Student: The target is a LuxR C-terminal-related transcriptional regulator from an unclassified Streptomyces.

Its sequence is: MSLRRRFTDLCEGRADRFTEQVSGRDGSGRTFCADLTATAVVGPDGTAGLVILLSRAGDGAGAERRGEQMLSELDARVLEGVASGASTVQLASRLYMSRQGVEYRVGRLLRRFDAPNRPALVARAHGLGMFSLGQWPPRVLPDFVE

The starting minibinder is: QDDFKALLDEFNKNGFPYILATLDGDNTIKVTIVAGNKVYEAEIRPSDDPKEALIDVILEILSQFIDYDDQ

Predicted starting complex, target first:
């Protein structure tokens, strides 16, 4: 089945997500094999976007790292907010925190996940399997919350 | 397009590309692509079907990383 048809199904609401094994070439010209996971972002009028994640074959063993990624309740909610695109101001209001407190926790999450920025933090959390699939806003699975 | 070469390098070194593409209420497509420590952001205003434009953008981006044979 073509990728275009699969993406069309997501946009038309016929599917919530799909995973497909793909191959390609990296920047050095080496061939790689990866799992492509695409998830529909659902808005009030149906599908409002897509999230696509590529994970290398064999790197999908996020379960092995679950114990290392135990988050406090508040850090989990901060991570969920970052994953949904919330600003620092929105998170501070939503979580009853100062803006400085939000920035502090985001910074700790960035360091903990070895992520240089918020989008990279979200991508690494997806790669570790920390979020429920096919759900918006994203939710950190209870297995990763202290 | 030139930014995509850097994305391929980051994919090999630092993990998994993450593509978020959304359609807002005024039919603007917002794209964020993350690979390692590189982020590409774009805003596209399609003249035609916004959902097909969304899919076209995603497939164009993916063509930089993967081989696929069904257009």
């Amino acid at each position: 089945m073509s990728l275009r048809r699969r993406f069309t199904d997501l946009c038309e609401g016929r599917a919530d997500r799909f995973t497909e094994q793909v191959s390609g070439r990296d920047g050095s010209g080496r061939t790689f094999c990866a799992d492509l996971t695409a998830t529909a972002v659902v808005g009030p009028d149906g599908t409002a976007g897509l999230v696509i994640l590529l994970s290398r074959a064999g790197d999908g063993a996020g379960a092995e790292r679950r114990g290392e990624q135990m988050l406090s309740e508040l850090d989990a909610r901060v991570l969920e907010g970052v994953a949904s695109g919330a600003s620092t101001v929105q998170l501070a209001s939503r979580l009853y925190m100062s803006r400085q407190g939000v920035e502090y926790r985001v910074g700790r999450l960035l360091r903990r996940f070895d992520a240089p920025n918020r989008p990279a933090l979200v991508a690494r959390a997806h790669g570790l399997g920390m979020f429920s699939l096919g759900q918006w806003p994203p939710r950190v699975l209870p297995d990763f919350v202290e | 397009q030139d930014d995509f070469k850097a994305l391929l390098d980051e994919f090999n070194k630092n993990g998994f590309p993450y593509i978020l593409a959304t359609l807002d209420g005024d039919n603007t497509i917002k794209v964020t692509i993350v690979a390692g420590n590189k982020v590409y952001e774009a805003e596209i205003r399609p003249s035609d079907d916004p959902k097909e434009a969304l899919i076209d953008v995603i497939l164009e981006i993916l063509s930089q990383f993967i081989d696929y044979d069904d257009q």

How do the two fit together?

Tutor: The binder's first strand pairs with a target strand, with backbone hydrogen bonds from binder P17, I19, A21 and L23 to target L54, I52, L50 and A48. The binder's second helix gathers I55, I58, L59 and L62 around target F7, while binder F11 and I66 meet target F32. These structures, and every outcome we discuss, come from computation rather than measurement.

Student: The first trial is Y18F, in the binder's first strand. What happens?

Tutor: It is predicted to be harmless, with no gain. Without its hydroxyl, the ring still lies against target V51 and A123, trading H126 for P119. The hydroxyl seems dispensable here, and the start remains the running best.

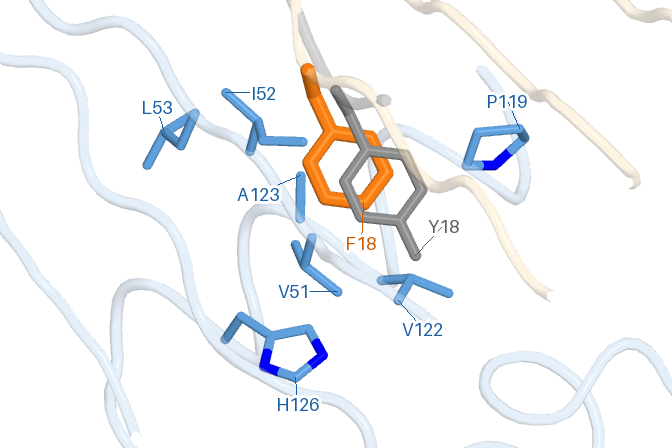
Y18F is shown near target V51, P119, A123 and H126, with the old side chain gray, the new one orange and target residues blue. In every panel, a dashed line is a polar contact in that particular model; the text follows the consensus of the predictions, so the two can differ.

Student: What about F16V, in the same strand?

Tutor: Predicted affinity is about the same. Phenylalanine spans target L54, S55 and R56, whereas the smaller valine meets L53. Polar contacts are both gained and lost elsewhere, so the changes may cancel. The swap is not kept.

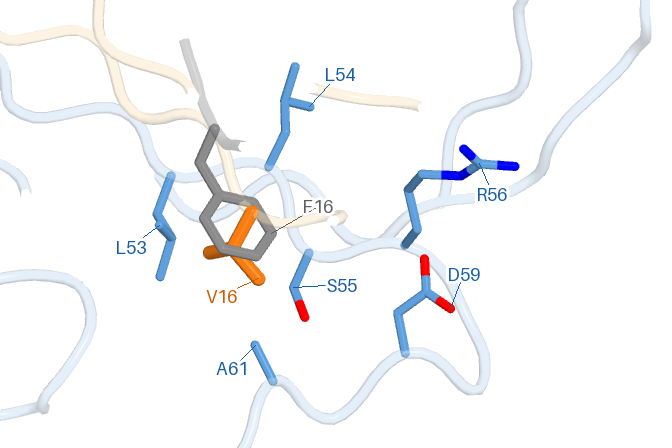
F16V is shown beside target L53, L54, S55 and R56.

Student: And L20I?

Tutor: The two designs are about level by the score. Leucine only grazes the target, while isoleucine settles against target V51 and A123. However, binder I19 loses contact with target I52, perhaps offsetting that gain. Leucine stays.

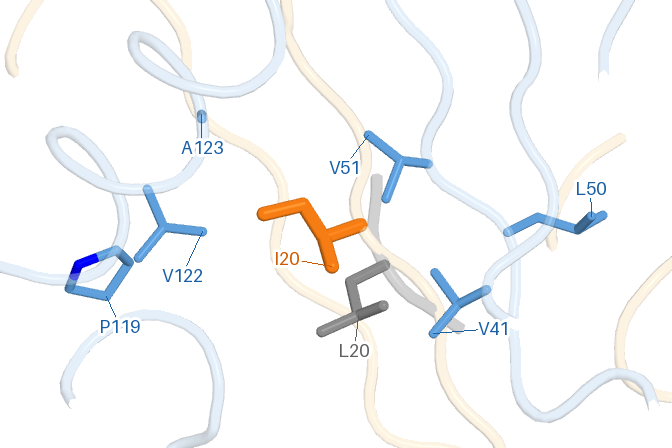
L20I is shown with target V41, L50, V51 and A123.

Student: How does D70L fare, in the binder's tail?

Tutor: It makes little difference in silico. Aspartate touches target S2, while leucine finds the nonpolar L3. Binder I66 also loses target L54, so contacts seem merely redistributed. The running best is unchanged.

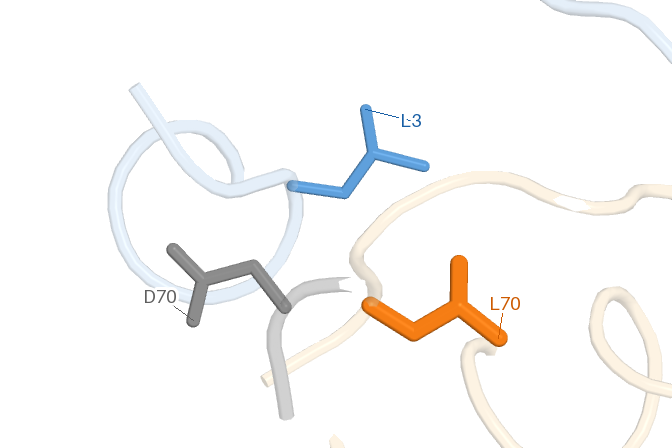
D70L is shown by target L3, with the old binder laid onto the new pose.

Student: What does P17L do in the first strand?

Tutor: It is predicted to be helpful and becomes the running best. Both residues touch target L54 and hydrogen-bond to its backbone. The gains are nearby: binder F11 reaches L54, and binder N12 and G15 form hydrogen bonds with target R56, although a backbone bond to target R25 goes. Removing proline's constraining ring may let this end of the strand settle more closely.

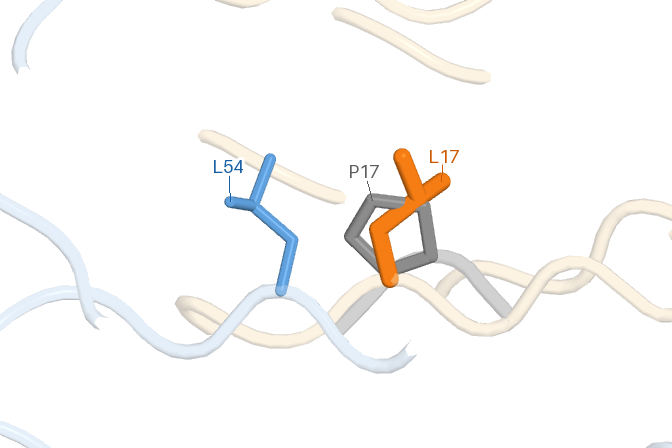
P17L is shown next to target L54.

Student: And N12D, in the first helix?

Tutor: Predicted affinity is higher, so it joins P17L in the running best. Aspartate keeps asparagine's contacts with target D26 and R56 and adds a hydrogen bond to the backbone of G27. A carboxylate is a good acceptor for a backbone NH, which may help secure this target loop.

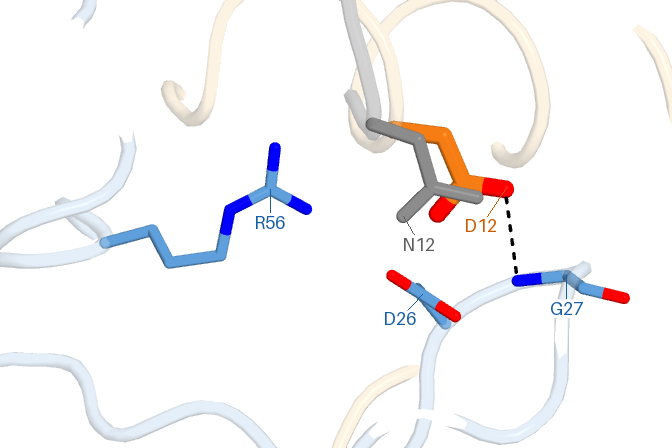
N12D is shown with target D26, G27 and R56.

Student: What comes of E41Q in the third strand together with I58A in the second helix?

Tutor: The pair outperforms the running best in silico, and both are carried forward. Position 41 only brushes target P119 either way. Alanine at 58 keeps target F7 but gives up L50 and I52, which binder L54 and L62 respectively take over. A smaller side chain may let the helix seat better, but neither swap is tested alone, so neither can claim the credit.

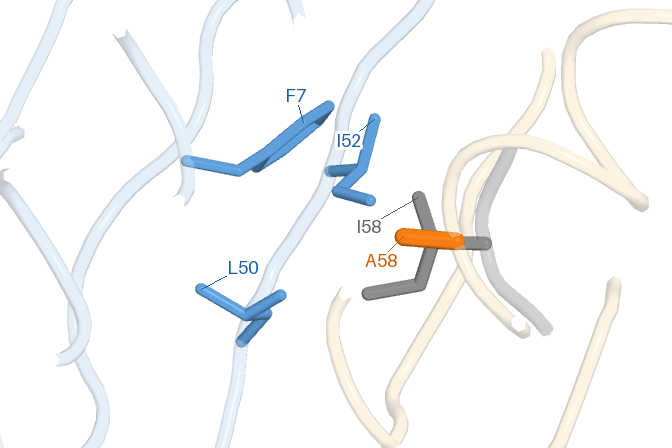
I58A is shown among target F7, L50 and I52.

Student: How about T22Y in the first strand with D70W in the tail?

Tutor: That design is a far poorer predicted binder. Tyrosine, like threonine, makes scant contact with target A48 and G49. In the running best, D70 forms a salt bridge with target R4, whereas tryptophan finds no lasting partner. Losing the charge pair may contribute, though this trial cannot separate the swaps. Both are dropped.

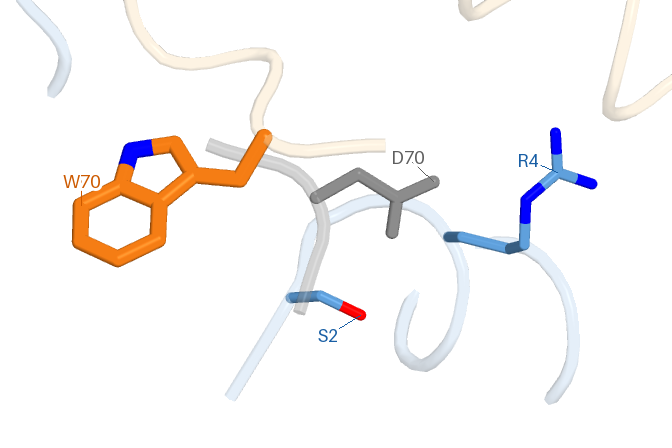
D70W is shown near target S2 and R4.

Student: What about V39M, in the third strand?

Tutor: It is predicted to be harmful and is not kept. Valine rests on target P119, while methionine only skims P116 and N117. Binder N37 also loses its hydrogen bond to target R124, suggesting that the longer chain unsettles this patch.

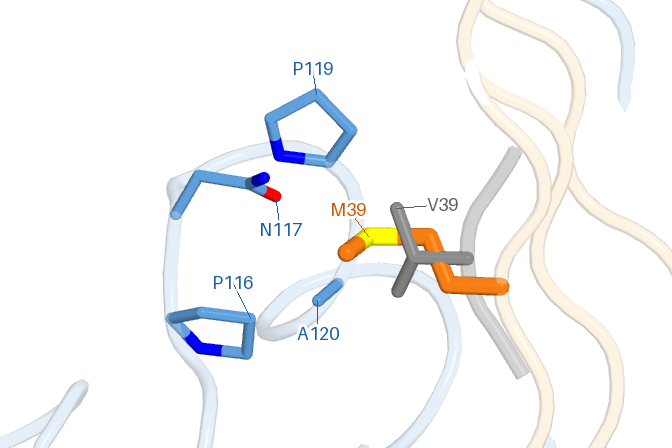
V39M is shown with target P116, N117, P119 and A120.

Student: And N37Q, in the adjoining loop?

Tutor: Predicted affinity is lower, so asparagine stays. It lies against target P116 and hydrogen-bonds to R124, whereas glutamine loses that bond and hardly meets D114 and P116. The amide is the same, but an extra methylene probably misplaces it.

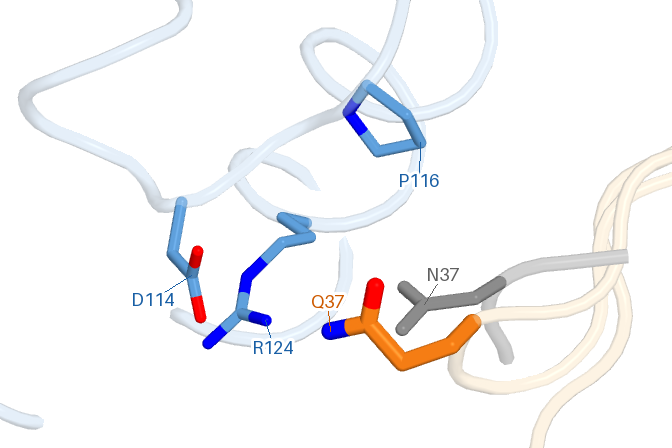
N37Q is shown near target D114, P116 and R124.

Student: What does D67Y do in the tail?

Tutor: It underperforms in silico and is set aside. Tyrosine keeps the backbone bond to target S23, adds packing against S23 and G24, and hydrogen-bonds to R25. Yet binder D70 loses its salt bridge with target R4, which may outweigh the local gains.

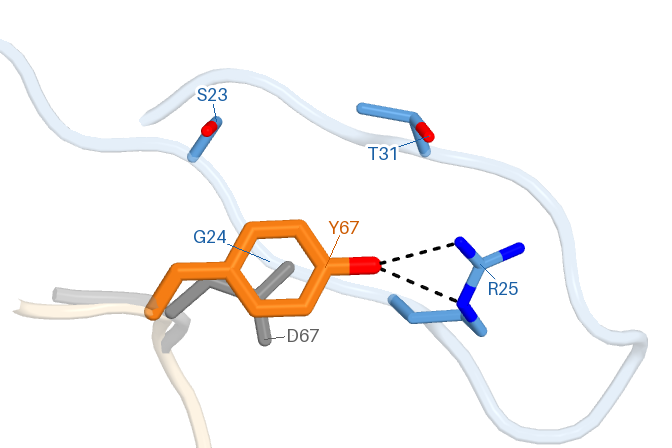
D67Y is shown beside target S23, G24 and R25.

Student: What happens with D12R and F16H together?

Tutor: Predicted affinity is much lower, and neither is kept. Arginine loses aspartate's contact with target D26 and its hydrogen bond to G27. Binder F16 by now spans target L53, S55, A123, H126 and G127, while histidine offers just a hydrogen bond to S55. Either the lost acceptor or the lost nonpolar surface could be responsible, or both.

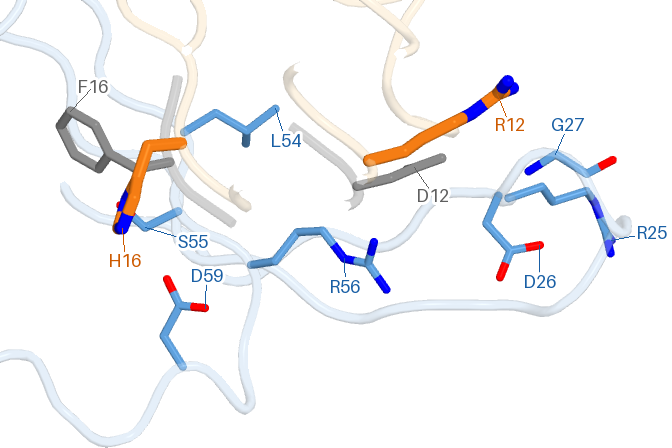
F16H and D12R are shown with target D26, G27, S55 and R56.

Student: How does T22V fare?

Tutor: It is inferior by the score, so threonine stays. The two side chains are similar in shape, and both only graze target A48 and G49. The salt bridge from binder D70 to target R4 disappears, but the local contacts do not explain the result.

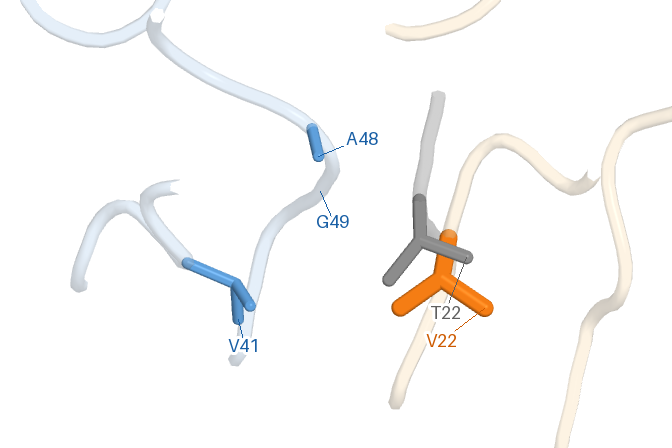
T22V is shown near target V41, A48 and G49.

Student: And L54M, in the binder's second helix?

Tutor: It is predicted to be very harmful and is discarded. Methionine touches target G49 and L50 just as leucine does, but binder A58 loses target F7. Branched leucine may position the helix better, though the contacts say little about why the drop is so large.

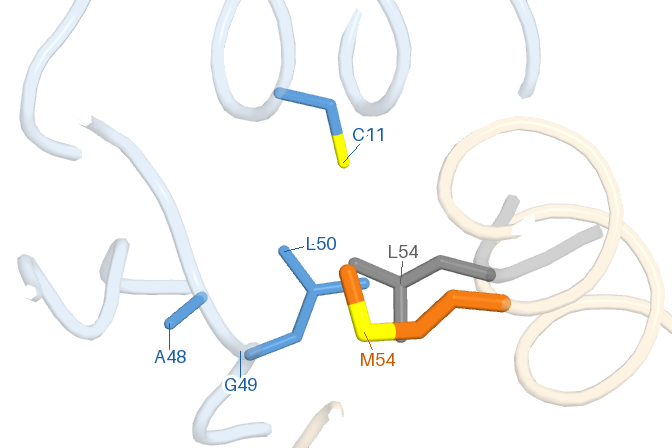
L54M is shown with target C11, A48, G49 and L50.

Student: What about N37K?

Tutor: It underperforms by a wide margin in silico and is not adopted. Lysine loses asparagine's contact with target P116 and its hydrogen bond to R124, and binder V39 comes off target P119. A positive charge near arginine might add to the cost.

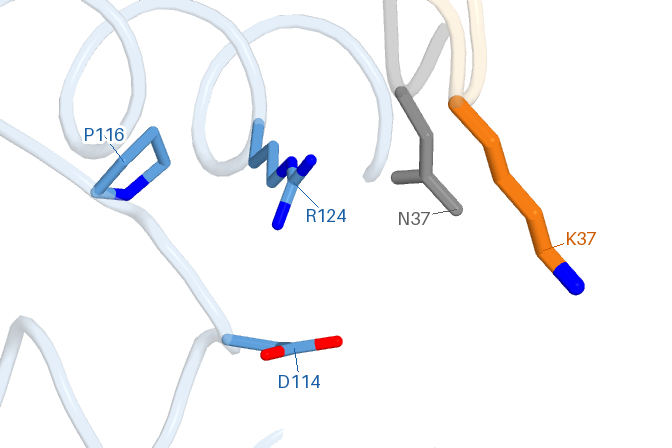
N37K is shown by target D114, P116 and R124.

Student: And N37T?

Tutor: This too is a much poorer predicted binder, so the running best stands. Threonine loses the same contacts as lysine despite being neutral, so charge cannot be the whole story. Taken with glutamine, this suggests that the site depends on asparagine's particular reach and hydrogen-bonding geometry.

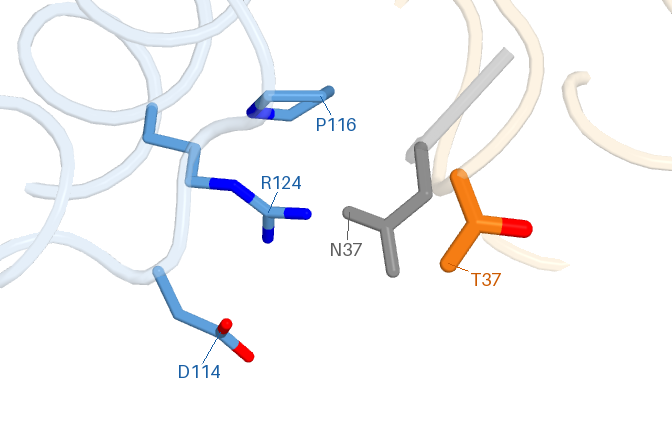
N37T is shown with target D114, P116 and R124.

Student: What does F11D do in the first helix?

Tutor: It is far inferior by the score and is rejected. Phenylalanine nestles against target F32 and L54, while aspartate holds no steady contact. Neighbouring binder D12 also loses its hydrogen bonds to target G27 and R56. A short, charged group is probably a poor match for this greasy patch.

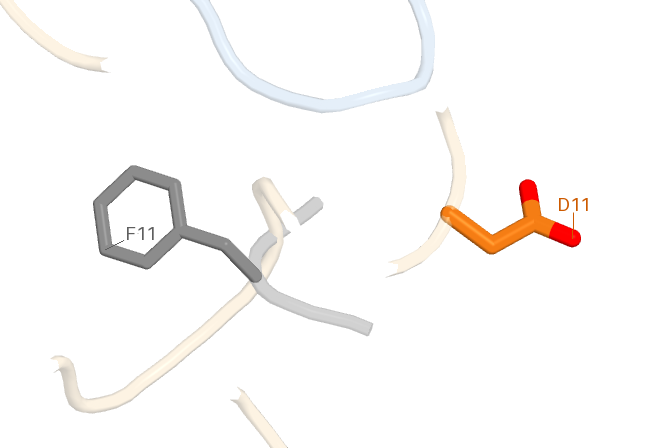
F11D is shown with the old binder laid onto the new pose and no target residue close enough to draw.

Student: Which design is best overall?

Tutor: The one carrying P17L, N12D, E41Q and I58A, a far better predicted binder than the start, with a confidently modelled interface.

Its sequence is: QDDFKALLDEFDKNGFLYILATLDGDNTIKVTIVAGNKVYQAEIRPSDDPKEALIDVALEILSQFIDYDDQ

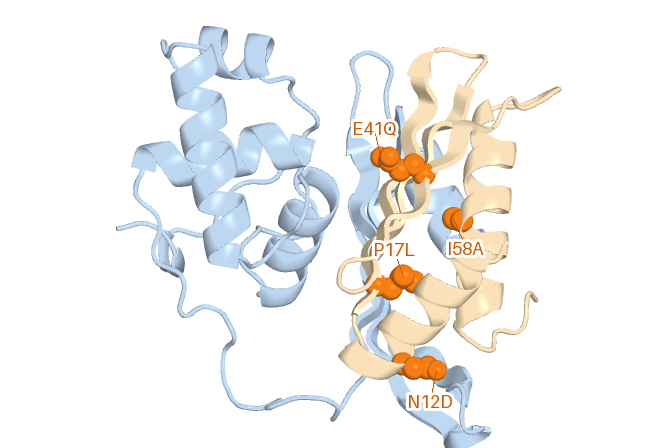
The final complex is shown with the target pale blue, the binder pale orange and the side chains that differ from the start as orange spheres.

Student: So what does this target want from a binder?

Tutor: The predictions favor a strand that pairs with the target's backbone through binder positions 17, 19, 21 and 23, with leucine preferred to proline at 17. Around it they favor nonpolar packing: binder F11 against target F32 and L54, and compact V39 against target P119. Binder F16 and Y18 cover the target helix around A123 and H126, although the starting design tolerates valine at 16 or phenylalanine at 18. On the binder's second helix, leucine suits 54, while I55, L59 and L62 surround target F7. Alanine fits at 58, at least alongside Q41.

The favored polar contacts appear to need precise placement: binder D12 at the backbone of target G27, binder N37 at target R124, and binder D56 and D70 at target R4. The predictions argue against aspartate at 11, methionine at 39 or 54, valine at 22, the pairing of arginine at 12 with histidine at 16, and every replacement tried at 37. Designs with new aromatics at 67 or 70 lose the D70 salt bridge and have lower predicted affinity, so an added contact should be weighed against what it displaces.